A site that mixes exposed hydrophobic side chains with many charged ones poses a double problem: a binder must cover the nonpolar surface while compensating any charges it removes from water. The target here, a DNA polymerase beta domain protein from Desulfurobacteriaceae, presented such a site to a 125-residue nanobody.

Target sequence: MKGADVVRLLREKKDYLRREFGVKELLLFGSFARGDEGEESDVDLVVEFFPEYETFRNYMALKGYLEELLGRPLDLLVKGGIKRHFLTEIEKEALNV

Starting nanobody: QVQLVESGGGSVQAGGSLRLSCAASGTGFRIRAVGWFRQAPGKEREGVAALTAKYGSPYYADSVKGRFTVSLDNAKNTVYLQMNSLKPEDTALYYCAAEVRNLNVPKPALSKWYWGQGTQVTVSA

Predicted complex (target, then binder):
């Protein structure tokens, strides 16, 4: 699975993710965004929820859904929990989905 | 096999602090993610904090934001929960959980969640 495949799958589900999980923004970063992923690579995502959807229960539900959709382990970071300087580094390489 | 053992629970007055630890023991594994959960008598178990091992970026339940801090010492395979400004509502049995990758099997990584037996935290008014 390549980064382009990840982007395609997530974009196919964009309306569903927004409706069912309140996903306002979803960024792909890390090896899949850079194109240097290996067979062992995790998928790395940053999510921003609409405020009424930003709950621990919804975060865990989304993580489980996306791991099943992608068939790979997922590192899912919530945008508001990321230190400013690290978010800046992520945004240099991130792909919007 | 991976085993998780929590420690550091106890009784404290409101406004006090406690630091919980969770030691992951075993061989041939790598921690991918950790979480702390809690359950008060008569209530559903709820998530408290989660952390990805790779990036160290935490996520907290609203009820504990600004008061609790989750961390992971990768070298020791030990998860921590620093609990400050404790309230009687924080009284619960606290569980650590870890998503673990078995390093002795080939791809895809077979991740499995392990749970500790819990440590009691009691906060008096």

Residues are numbered sequentially along each chain, without an antibody numbering scheme. All structures and outcomes were computed, and none was confirmed by experiment. Each variant was made from the best design so far, called the parent sequence, and compared with it.

## Variant 1: K107H

Binder K107, in CDR3, only grazed target E39. In the prediction, K107H left the binder about as sticky as before, and it was not kept. Histidine brushed target E39 and E40, probably too lightly to matter.

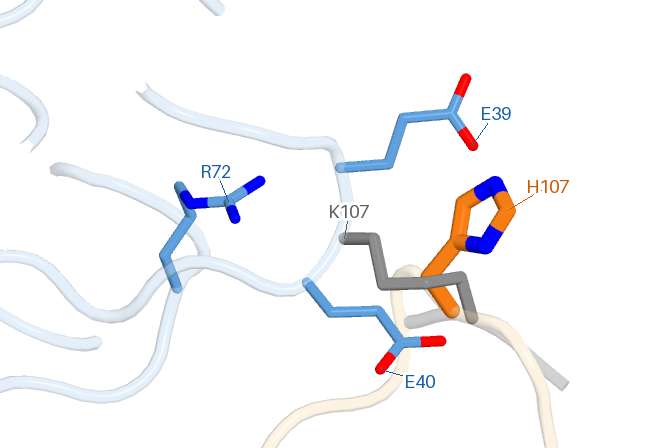
K107H near target E39, E40 and R72, with the old side chain gray, the new one orange and target residues blue. Dashes in these pictures mark polar contacts in a single prediction; the discussion ignores those that don't recur across predictions.

## Variant 2: Y59D and E99D

Binder Y59, in CDR2, lay against target E54, T55, F56, Y59 and V78 and hydrogen-bonded to the T55 backbone. Binder E99, in CDR3, formed a salt bridge with target K63, near E67. Changing both to aspartate was predicted to reduce affinity greatly, and the parent sequence stood. No reliable binding geometry emerged, and this variant alone could not apportion the loss.

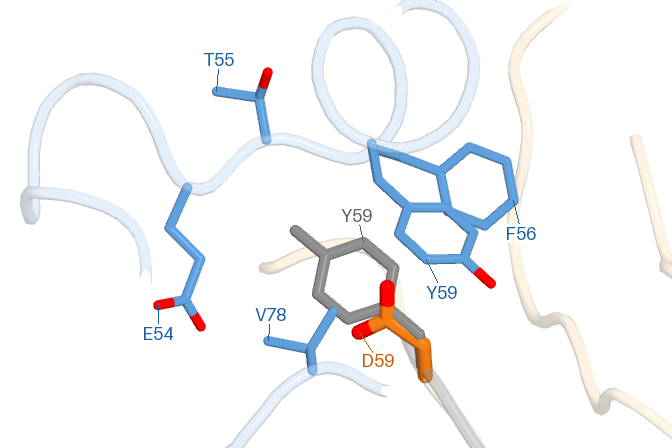
Y59D, laid onto the parent's pose, with target E54, T55, F56, Y59 and V78.

## Variant 3: Y59K

Lysine next replaced the same broadly packed tyrosine. The modelled complex was less stable, and Y59K was discarded. Lysine paired with target E54 and still touched F56, while binder R32 gained polar contacts with target E67 and L74. These apparently could not replace the ring's wider packing and hydrogen bond.

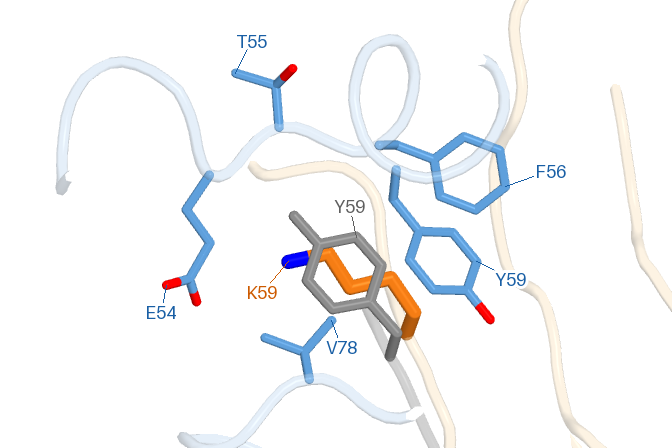
Y59K with target E54, T55, F56, Y59 and V78.

## Variant 4: K107E

K107E reversed the charge of the lysine that skimmed target E39. Predicted binding was about the same, so lysine stayed. The glutamate sat near the like-charged E39 without evident penalty, suggesting a peripheral position screened by water.

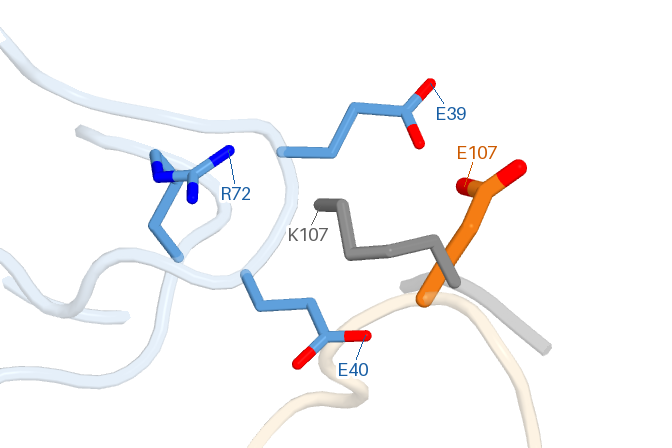
K107E with target E39, E40 and R72.

## Variant 5: R32F

Binder R32, in CDR1, formed salt bridges with target D42 and D75, rested on P73 and lay near the positive K63. R32F rendered the modelled binder less sticky and was dropped. Phenylalanine merely leaned on D42, and binder R101 lost its bridge to target E40. Despite new contacts from binder K54 and Y59, a neutral ring seemed a poor partner for two carboxylates.

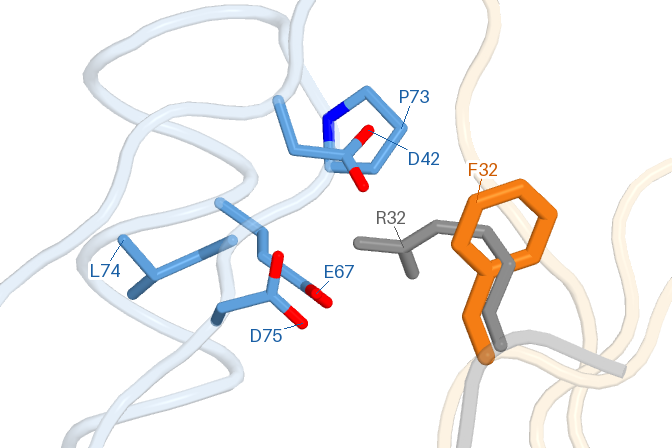
R32F with target D42, E67, P73, L74 and D75.

## Variant 6: Y59D

This time aspartate replaced binder Y59, the ring against target F56 and its neighbors, with no other mutation. Y59D was predicted to reduce affinity sharply and was rejected. Again the binder could not be placed reliably, so this mutation sufficed for a large loss. It probably both removed packing and brought negative charge near target E54.

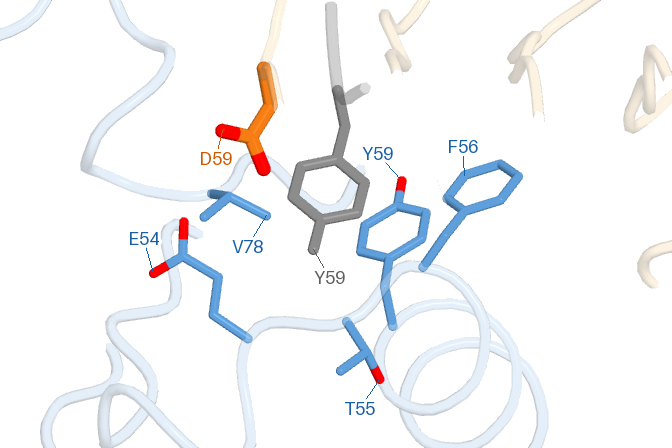
Y59D with target E54, T55, F56, Y59 and V78.

## Variant 7: R101K

Binder R101, in CDR3, paired with target E40. Following R101K, the computed complex was about equally stable, and arginine was retained. Lysine preserved that salt bridge, although the one between binder E44 and target R57 disappeared. Either cation appeared adequate.

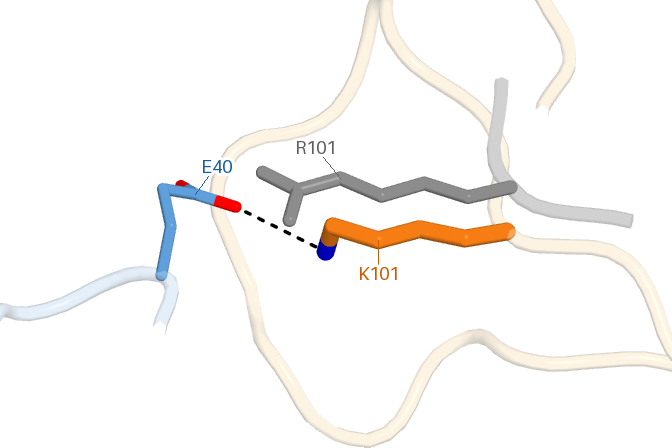
R101K with target E40.

## Variant 8: A50L and S57T

In CDR2, binder A50 touched target F56, and binder S57 touched target L77. Predicted binding after A50L and S57T was stronger, and this variant became the parent sequence.

Leucine reached target Y59 as well as F56, and threonine reached target I82 as well as L77. Elsewhere, binder R32 traded packing on target P73 for a hydrogen bond to the L74 backbone, binder L110 met target E67, and binder Y59 lost packing against target T55 and Y59. The added aliphatic bulk plausibly covered the hydrophobic surface more fully, but neither mutation was tested alone.

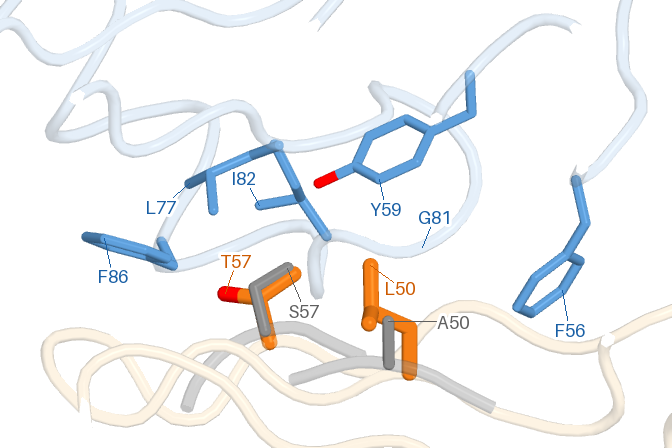
A50L and S57T with target F56, Y59, L77, G81, I82 and F86.

## Variant 9: P108Y

Binder P108, in CDR3, made glancing contact with target R72 and P73. P108Y made no clear difference to predicted stickiness and was not adopted. Tyrosine only grazed target G71, while binder R32 regained target P73. The large ring apparently found little to cover.

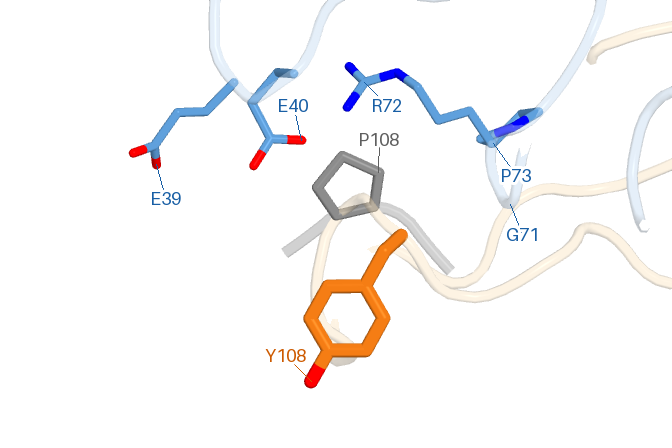
P108Y with target E39, E40, G71, R72 and P73.

## Variant 10: Y55F

Binder Y55, in CDR2, nestled among target F29, D44, D75, L77 and F86 and hydrogen-bonded to D44. Y55F was predicted to roughly preserve affinity, and tyrosine stayed. Phenylalanine kept every packing partner without the hydrogen bond, suggesting that the hydroxyl added little.

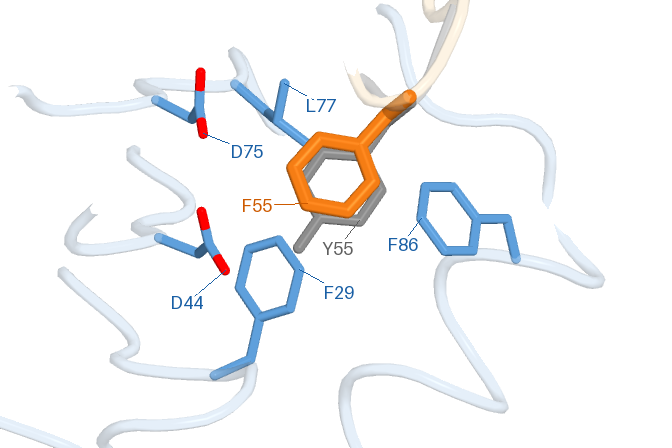
Y55F with target F29, D44, D75, L77 and F86.

## Variant 11: T52V

Binder T52, also in CDR2, rested on target L77. Following T52V, the modelled complex was more stable, and the mutation joined the parent sequence. Valine touched both D75 and L77 of the target. It resembles threonine in shape but carries a methyl in place of the hydroxyl, which probably suited the neighboring leucine better.

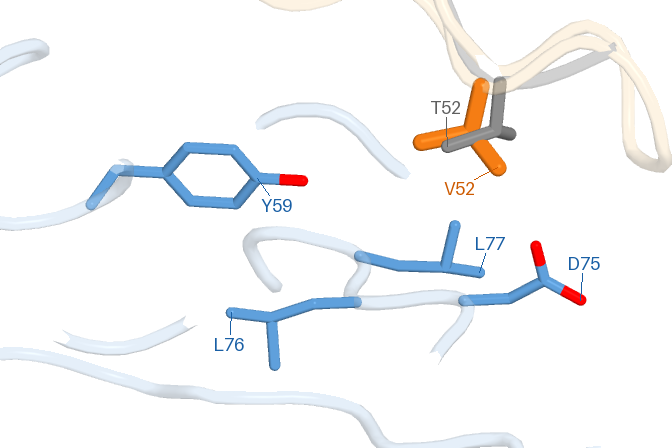
T52V with target Y59, D75, L76 and L77.

## Variant 12: Y59Q

In this parent sequence, binder Y59 contacted target E54, F56 and V78 and hydrogen-bonded to E54. Computed binding after Y59Q was weaker, so tyrosine remained. Glutamine held only V78, and binder V52 lost target D75, although other contacts formed elsewhere. Acidic, basic and neutral polar replacements had now all fared worse, pointing to a need for the ring's broad surface.

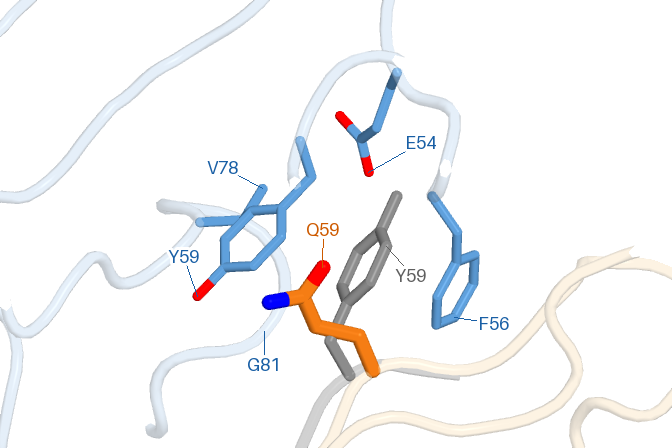
Y59Q with target E54, F56, Y59, V78 and G81.

## Variant 13: G56D

Binder G56, in CDR2, had no persistent contact with the target. G56D rendered the binder stickier in the prediction and was carried forward. Aspartate had no lasting partner on the target either, so the contacts did not explain the gain. An effect on loop conformation was one possibility.

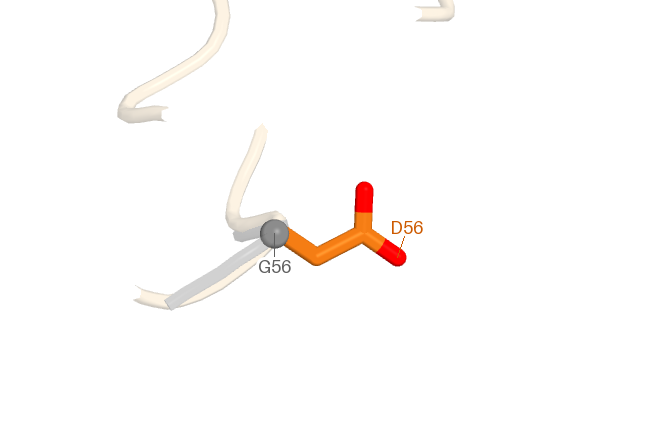
G56D, with no target residue close enough to be drawn.

## Variant 14: K54H and P108D

Binder K54, in CDR2, formed a salt bridge with target D44, while binder P108 now brushed target E39. Together, K54H and P108D were predicted to reduce affinity greatly, and both were discarded. The model gave no dependable arrangement of the complex. A mostly neutral histidine and an added carboxylate may both have suited this acidic region poorly, but their effects could not be separated.

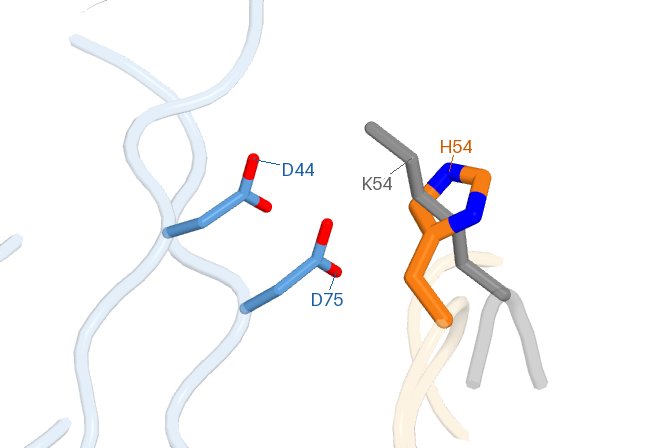
K54H, laid onto the parent's pose, with target D44 and D75.

## Variant 15: V52T and A109S

Binder V52 lay against target D75 and L77, and binder A109, in CDR3, scarcely reached target P73. Following V52T and A109S, the computed complex was less stable, and neither was kept. Both new residues retained the same partners, so the contacts offered no explanation. The loss agreed with the earlier preference for valine, although A109S may have contributed.

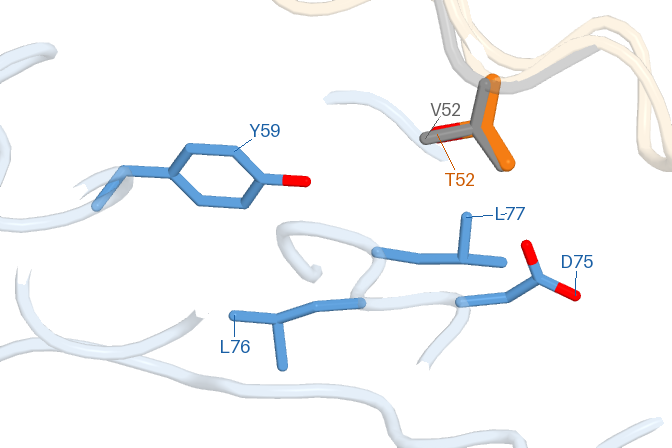
V52T with target Y59, D75, L76 and L77.

## Variant 16: E99F

Binder E99 still paired with target K63, close to the like-charged E67. Predicted binding after E99F was weaker, and glutamate stayed. Phenylalanine lay against both target residues, while target D75 lost contact with binder V52 and gained a salt bridge to binder K54. Pairing with K63 apparently mattered more than relieving repulsion from E67.

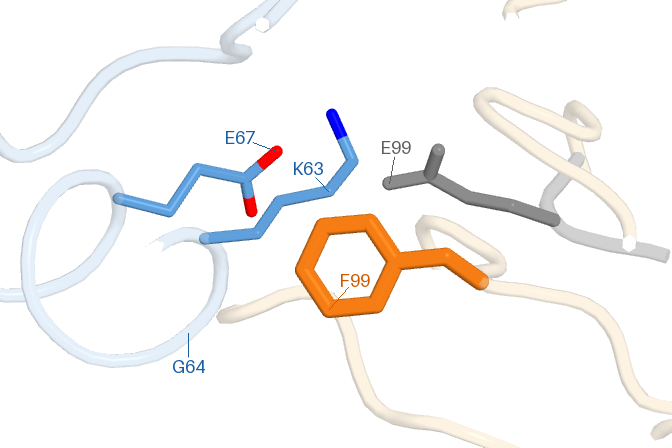
E99F with target K63, G64 and E67.

## What the target favored

The best design carried A50L, T52V, G56D and S57T. It had a confidently modelled interface and was predicted to bind far better than the starting nanobody.

Final sequence: QVQLVESGGGSVQAGGSLRLSCAASGTGFRIRAVGWFRQAPGKEREGVALLVAKYDTPYYADSVKGRFTVSLDNAKNTVYLQMNSLKPEDTALYYCAAEVRNLNVPKPALSKWYWGQGTQVTVSA

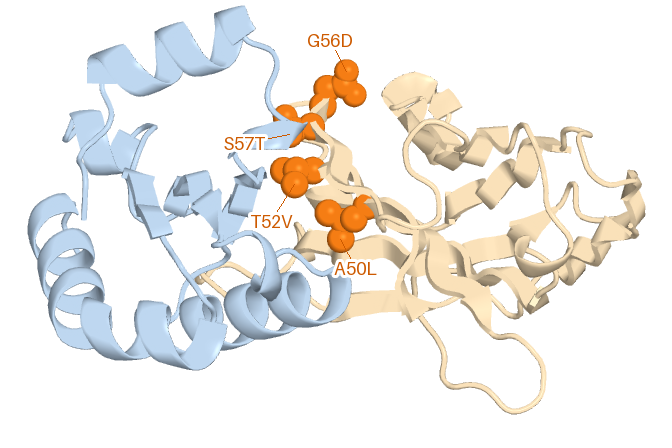
The final complex, with the target pale blue, the binder pale orange and side chains that differ from the start as orange spheres.

The predictions favored a hydrophobic center built on the binder's CDR2: tyrosine at 59 against target F56 and V78, tyrosine or phenylalanine at 55 beside target F29 and F86, and valine at 52 on target L77. Binder L50 and T57 helped as a pair, and binder D56 helped without steady contact.

Around that center they favored complementary charges: binder R32 for target D42 and D75, binder E99 for target K63, arginine or lysine at 101 for target E40, and probably binder K54 for target D44. Single mutations at binder 107 and 108 offered little. The changes to avoid, by these predictions, were replacing binder Y59 with a nonaromatic polar residue, exchanging the salt bridges at 32 or 99 for aromatic packing, and combining K54H with P108D.